Researcher: The surface this nanobody covers is a patch of short helix, loops and strand on a protein tyrosine phosphatase from a Flavobacteriales bacterium.

The target sequence is: MLVMKKILILCTGNSCRSQMAEGWFNFFEPSYDVYSAGTHPDPLNEKAVFVMNESGVDISKNISNHVNEYIDYKFDYVITVCNNAEEKCPYFTFNAKRLHNSFVDPAKAKGNRTEQLLVYRTVRDEIRQYVKGLIDSL

The starting binder is: EVQLLESGGGEVQPGGSLRLSCAASGFTLGDYNMHWYRQAPGKQREWVSTISSSGRTLYAESVKGRFTISRDNAKNTLYLQMSSLRAEDTAVYYCARRPPGRGRSKVWGQGTLVTVKP

A model of the two together, with the target as the first chain:
Amino acid sequence: MLVMKKILILCTGNSCRSQMAEGWFNFFEPSYDVYSAGTHPDPLNEKAVFVMNESGVDISKNISNHVNEYIDYKFDYVITVCNNAEEKCPYFTFNAKRLHNSFVDPAKAKGNRTEQLLVYRTVRDEIRQYVKGLIDSL
Amino acid sequence: EVQLLESGGGEVQPGGSLRLSCAASGFTLGDYNMHWYRQAPGKQREWVSTISSSGRTLYAESVKGRFTISRDNAKNTLYLQMSSLRAEDTAVYYCARRPPGRGRSKVWGQGTLVTVKP
């Protein structure tokens, strides 16, 4: 019997970084059972959707979820992608192996749309490399 | 067919109370994490409360101490007891089940309107 890895990716808003990470996990390793959530959810960010689509990964149907919805879920790994989420992890996530890699919040990028998208693309690609490396080591 | 039907909404004065119900069919409600969400006019749908399959309860900070989630497994029904209601609690309230597994969408009810009059 195959044992599917269950992974929770946690961010504050679950609008950008954790959604990009979920998308990259699904792209590289579709056999993992990957979830993402936020400690204070915001709507799925359209710029995140746009830049992930440029890379051939469709996250447009993803849902922003509150992490407390996953009480009683058993995760093998909980991955925090911002420092605030690491500090505010709910107690019930502590049974999983906890991993952390902080990424810049692209939603705070300044400038016009073109300038903001450059930040989104940079974060997208950093998350891509992180996720690929992590899957290779799990 | 899995269905959720909310009821019990209405108009209430500030400081008042309401009890919302969510009748479930097509599945055993007690086997799942069940949730309440709400959506105020012009706002995003936001999480309010969860009761886990094991019966543990969690609440959004804005409602903690005022709202109580519960269920009656014999009636296959989820409840939200709301007290000390405030104007900011005015919203359409939805119950939800999140199915296990990746890619599965939440099952939503149609919602029930709660209006707290000024």
């Amino acid at each position: 019997m195959l044992v599917m890895k269950k992974i929770l990716i946690l961010c504050t808003g679950n609008s950008c970084r954790s959604q990009m990470a979920e998308g990259w996990f699904n792209f590289f390793e579709p056999s993992y059972d990957v979830y993402s959530a936020g400690t204070h959810p915001d709507p799925l960010n359209e710029k995140a959707v746009f830049v992930m689509n440029e890379s051939g990964v469709d996250i447009s149907k993803n849902i922003s979820n509150h992490v407390n919805e996953y009480i009683d879920y058993k995760f093998d790994y909980v991955i925090t992608v911002c420092n605030n989420a690491e500090e505010k992890c709910p107690y019930f996530t502590f049974n999983a192996k906890r991993l952390h890699n902080s990424f810049v919040d692209p939603a705070k990028a300044k400038g016009n749309r073109t300038e903001q998208l450059l930040v989104y693309r940079t974060v997208r690609d950093e998350i891509r490399q992180y996720v690929k490396g992590l899957i290779d080591s799990l | 067919e899995v269905q959720l039907l909310e009821s019990g909404g209405g108009e209430v004065q500030p400081g008042g109370s309401l009890r919302l119900s969510c009748a479930a069919s097509g599945f055993t409600l007690g086997d799942y994490n069940m949730h309440w969400y709400r959506q105020a006019p012009g706002k995003q749908r936001e999480w309010v409360s969860t009761i886990s399959s094991s019966g543990r309860t969690l609440y959004a900070e804005s409602v903690k101490g005022r709202f109580t989630i519960s269920r009656d497994n014999a009636k296959n029904t989820l409840y939200l007891q709301m007290s000390s209601l405030r104007a900011e609690d005015t919203a359409v309230y939805y119950c939800a089940r999140r199915p296990p597994g990746r890619g599965r969408s939440k099952v939503w009810g149609q919602g029930t309107l709660v209006t707290v009059k000024p």

How do they meet?

Modeller: All structures and outcomes here are computed, not measured, with binding judged by how a model scores the interface. Numbering runs sequentially along each chain, without an antibody scheme. Binder N33, H35, Y37 and K106 surround target E69, CDR2 meets target N68, I71 and D72, and CDR3 reaches toward target N26 and Y35.

Researcher: The first trial mutates the binder from S to Y at position 53 and R to L at position 98. What happens?

Modeller: The modelled interaction gets much stronger, and this becomes the parent sequence. Where serine only grazes target D72, tyrosine packs against it and hydrogen-bonds to its backbone. Binder L98 trades arginine's hydrogen bonds to target N65 and Y70 for nonpolar contact with I63 and Y70. Either mutation could supply the gain.

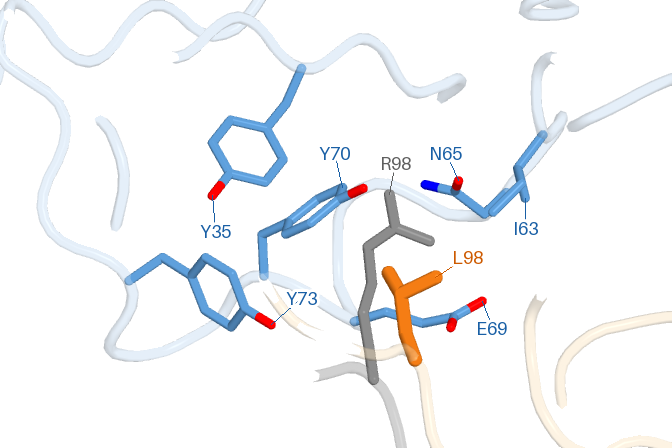
R to L at position 98 near target I63, N65 and Y70, with the old side chain gray, the new one orange and target residues blue. Only one of the repeated predictions is pictured each time, with dashes for its possible hydrogen bonds; some don't hold up in repeat predictions, and the text doesn't count them.

Researcher: What about Y to L at position 53 with G to I at position 101?

Modeller: That is predicted to be very damaging. In the parent sequence, Y53 bonds to the backbone of target D72, and the G101 backbone bonds to target Y35. The variant cannot be placed reliably, but leucine lacks a hydroxyl and isoleucine may restrict the loop.

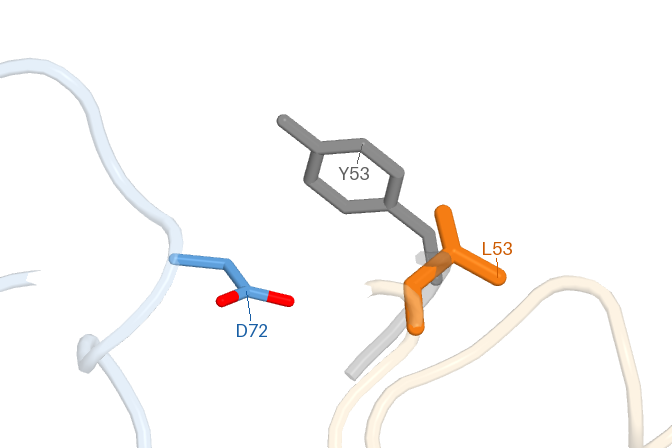
Y to L at position 53, beside target D72.

Researcher: And L to F at position 58 with K to M at position 106?

Modeller: The pair is far inferior by the score, with no dependable pose. Binder L58 normally rests against target N68, I71 and F92, where a ring may fit poorly. Neutral methionine cannot keep lysine's salt bridge to target E69.

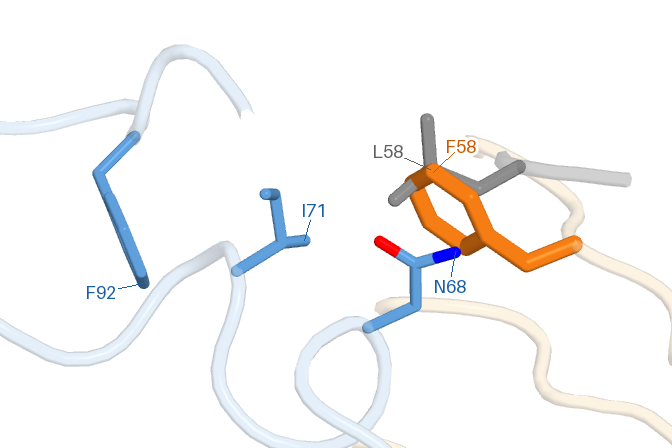
L to F at position 58, among target N68, I71 and F92.

Researcher: How do S to K at position 54 and P to E at position 100 fare?

Modeller: They are predicted to boost binding, and both join the parent sequence. Lysine replaces a hydrogen bond to target D72 with packing, near the like charge of target K74. Glutamate makes no lasting contact, whereas proline brushes target Y35 and Y73. Binder P99 gains packing against target I63, but these contacts do not clearly explain the improvement.

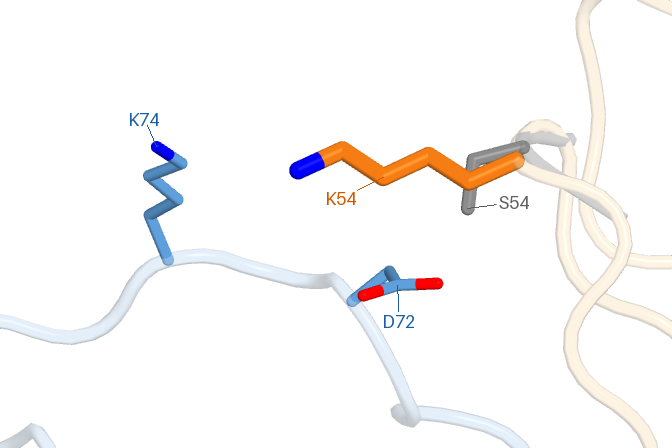
S to K at position 54, near target D72 and K74.

Researcher: Next is K to H at position 54 with L to S at position 58.

Modeller: The modelled interaction gets much weaker, and the binder's placement is uncertain. Serine is probably too small and polar to replace leucine against target N68, I71 and F92, though histidine may also disturb lysine's former contact with target D72.

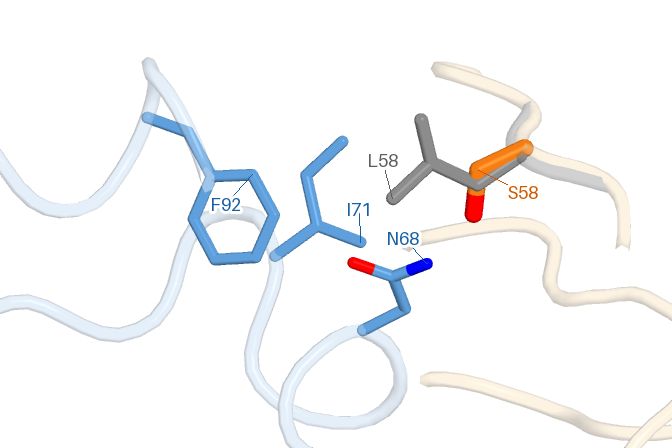
L to S at position 58, overlaid on the parent pose near target N68, I71 and F92.

Researcher: Suppose L to S at position 58 comes with Y to H at position 53 instead?

Modeller: This too is computed to be highly unfavorable, again without a trustworthy pose. Histidine may not reproduce tyrosine's fit at target D72. The shared serine is a natural suspect, although it never appears alone.

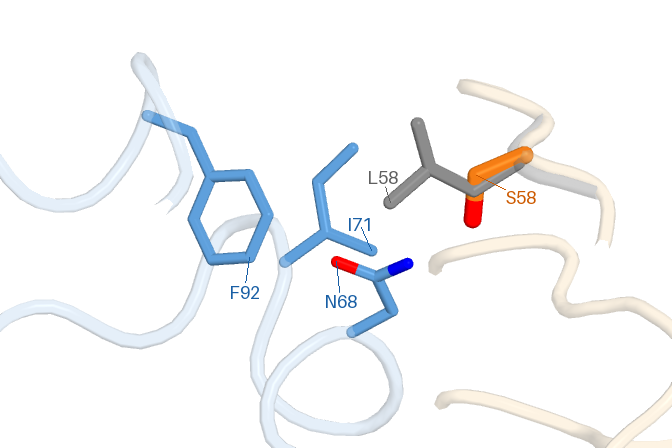
L to S at position 58, superimposed on the parent pose beside target N68, I71 and F92.

Researcher: What follows from R to G at position 56 and R to Y at position 102?

Modeller: They are predicted to diminish binding sharply. In the parent sequence, R56 lies against target I71 and forms a salt bridge with D72, while R102 bonds to target N26 and the backbones of P30 and Y32. No reliable pose emerges, plausibly because neither replacement offers arginine's charge or array of hydrogen-bond donors.

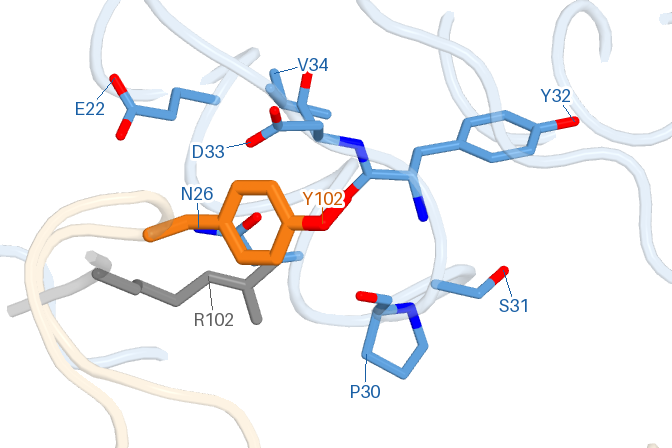
R to Y at position 102, near target N26, P30 and Y32.

Researcher: And L to P at position 98 with P to R at position 99?

Modeller: This is predicted to be advantageous, and both mutations enter the parent sequence. Proline gives up most of leucine's packing against target E69 and Y70. At position 99, contact with target I63 gives way to a salt bridge with target D33, a hydrogen bond to the V34 backbone, packing against Y35 and a bond from arginine's own backbone to Y73.

Binder G101 and K106 also gain bonds to target Y35 and N65 respectively, while binder L58 leaves target F92. Arginine's reach and charge seem to suit this strand, though moving the proline may help shape the loop.

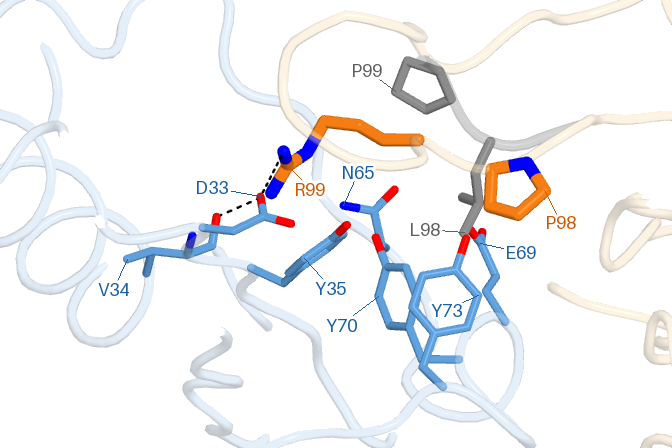
L to P at position 98 and P to R at position 99, with target D33, V34, Y35, Y70 and Y73.

Researcher: What about E to V at position 100 and R to V at position 102?

Modeller: The modelled interaction gets weaker. In the current parent sequence, E100 has a salt bridge to target K6 and a hydrogen bond to Y73, and R102 bonds to the backbones of target P30 and Y32. The short, nonpolar valines only skim the surface, and binder R99 loses its bond to target Y73.

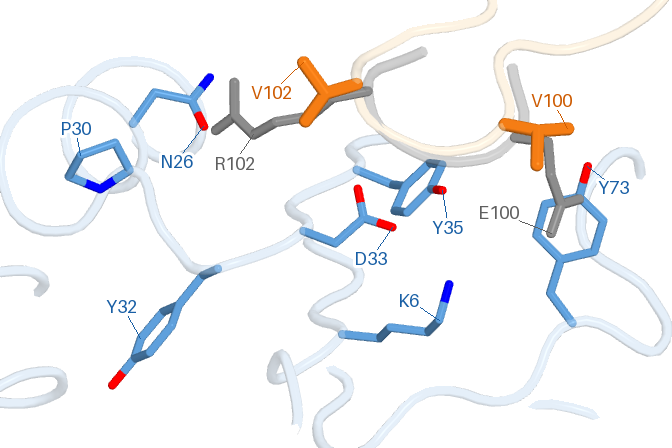
E to V at position 100 and R to V at position 102, near target K6, P30, Y32 and Y73.

Researcher: Then N to H at position 33 with R to I at position 99?

Modeller: That variant is far inferior by the score. Histidine lies against target D72 and Y73 without asparagine's bonds to the E69 and I71 backbones, and isoleucine keeps none of arginine's contacts. The binder shifts, taking its Y53 off target D72, and new bonds from binder H35 and Y37 apparently cannot compensate.

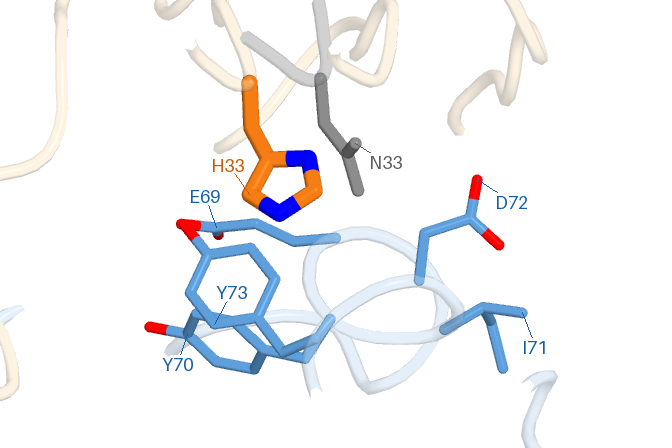
N to H at position 33, beside target E69, I71, D72 and Y73.

Researcher: How about N to Q at position 33 and G to S at position 101?

Modeller: They are predicted to be severely damaging. The longer amide keeps the bond to the backbone of target E69 but misses I71, and serine loses glycine's backbone bond to target Y35. CDR2 contacts rearrange too, with binder S52 leaving target D72. Precise geometry seems to matter even when the chemistry is similar.

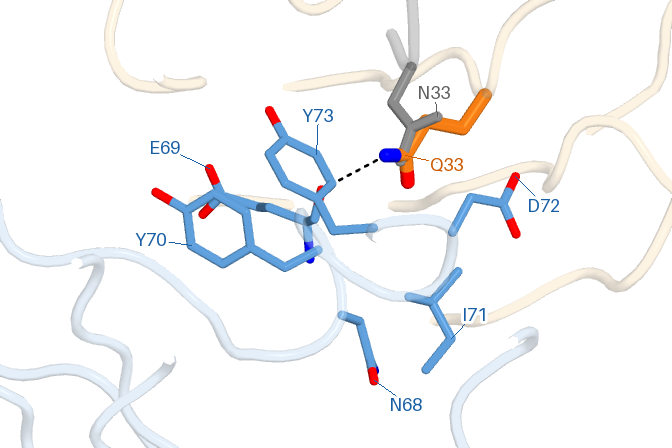
N to Q at position 33, with target N68 through Y73.

Researcher: Take R to I at position 99 with R to W at position 102.

Modeller: The modelled interaction becomes far weaker. Neither hydrophobic replacement holds on to the target, and the pose moves. Binder R104 takes over the contacts with target D33, V34 and Y35, suggesting that this site attracts arginine, but that does not rescue the design.

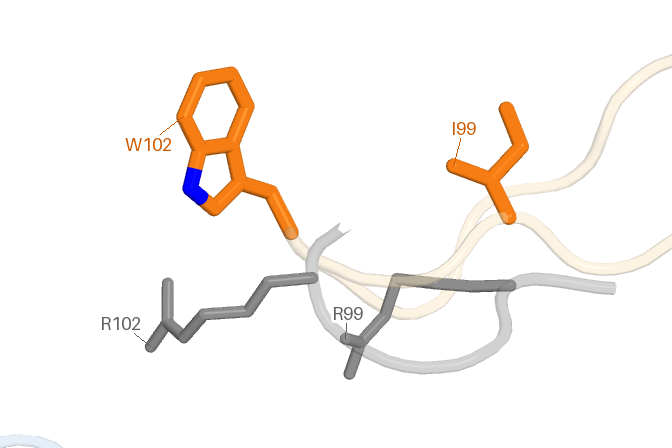
R to I at position 99 and R to W at position 102, with the parent binder overlaid on the variant's pose.

Researcher: What of N to D at position 33 and L to V at position 58?

Modeller: They are computed to be strongly unfavorable, leaving no credible placement. Aspartate cannot donate asparagine's hydrogen bonds to the target backbone and may be repelled by target E69 and D72. Valine has less reach than leucine toward target N68 and I71.

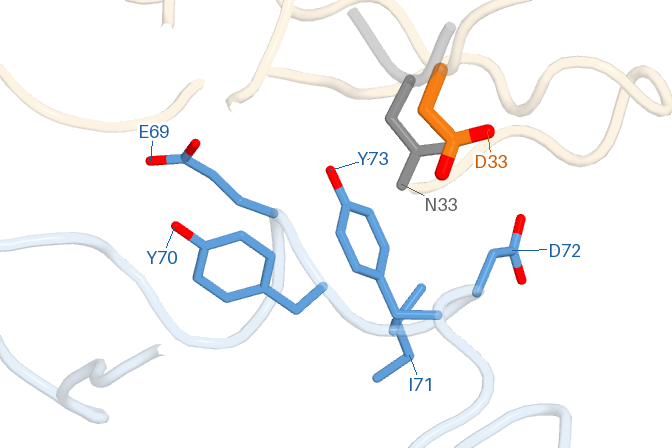
N to D at position 33, near target E69, I71 and D72.

Researcher: And Y to F at position 53 with L to I at position 58?

Modeller: These are predicted to be tolerated, scoring about the same, so the parent sequence stays. Phenylalanine still packs against target D72 without the hydrogen bond, which suggests the ring matters more than the hydroxyl. Isoleucine retains target N68 but loses I71, while binder Q44 gains a bond to the backbone of target P41.

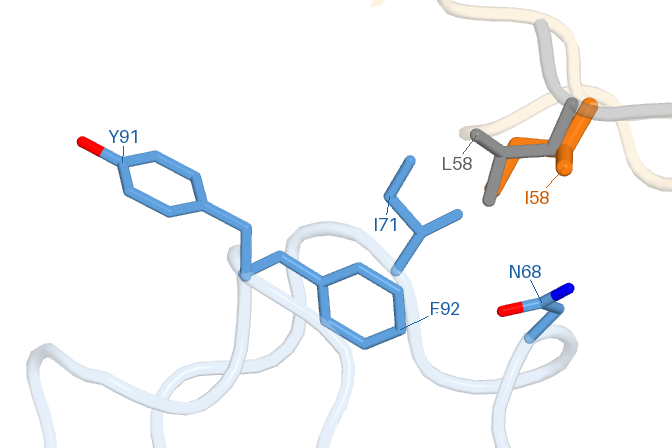
L to I at position 58, among target N68, I71, Y91 and F92.

Researcher: What comes of Y to V at position 53 and R to N at position 99?

Modeller: Together they are predicted to diminish binding greatly. Valine loses tyrosine's hold on target D72. Asparagine, shorter and uncharged, makes only glancing contacts in place of arginine's network around target D33, and binder G101 loses its bond to target Y35.

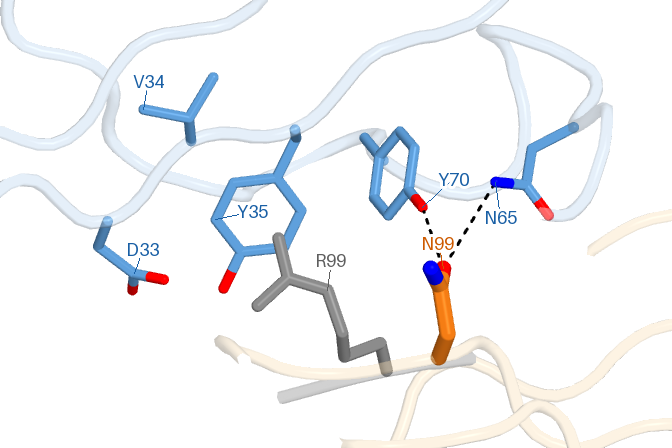
R to N at position 99, near target D33, V34 and Y35.

Researcher: Consider N to S at position 33 with R to E at position 99.

Modeller: By the score, that is greatly inferior. Serine touches target D72 but lacks asparagine's bonds to the E69 and I71 backbones. Glutamate finds no stable partner, perhaps because target D33 repels it where it attracts arginine, and the binder changes pose.

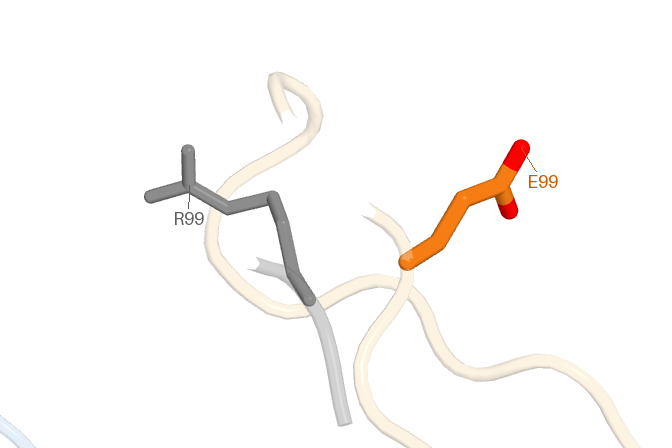
R to E at position 99, with the parent binder superimposed on the variant's pose.

Researcher: And S to N at position 52 with Y to P at position 53?

Modeller: The modelled interaction gets much weaker. Asparagine preserves serine's bond and packing with target D72, but proline loses tyrosine's, making it the likelier cause. It may also distort the loop, since binder K54 leaves target D72 and nearby binder N33 loses target I71 and Y73.

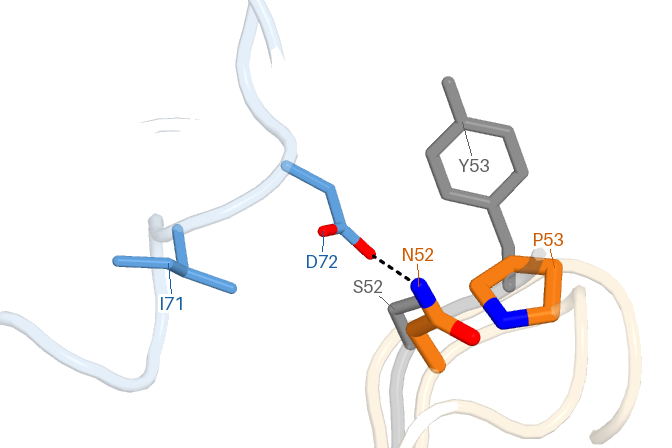
S to N at position 52 and Y to P at position 53, beside target I71 and D72.

Researcher: Which design ranks highest overall?

Modeller: The parent sequence from the eighth trial, which differs from the start by carrying Y53, K54, P98, R99 and E100. It is far superior to the start by the score, and its interface is predicted with confidence.

Its sequence is: EVQLLESGGGEVQPGGSLRLSCAASGFTLGDYNMHWYRQAPGKQREWVSTISYKGRTLYAESVKGRFTISRDNAKNTLYLQMSSLRAEDTAVYYCARPREGRGRSKVWGQGTLVTVKP

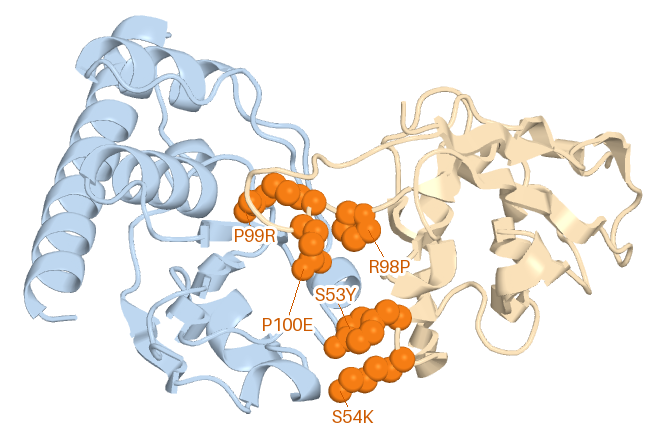
The whole final complex, with the target pale blue, the binder pale orange and side chains that differ from the start as orange spheres.

Researcher: So what does this target want from a binder?

Modeller: The predictions favor hydrogen-bond donors and positive charges around its acidic residues: binder Y37 and K106 at target E69, binder S52 and R56 at target D72, and binder R99 at target D33. They also favor an aromatic ring at binder position 53, leucine or isoleucine at 58, and asparagine at 33 to meet the target backbone. In CDR3, the preferred arrangement has P98 before R99, E100 pairing with target K6, G101 bonding to target Y35, and R102 reaching the backbones of target P30 and Y32.

They disfavor variants that remove those arginines, replace binder N33 or G101, shrink position 58, or put aliphatic residues or proline at 53. Because every trial pairs mutations, each preference at a single position remains an inference.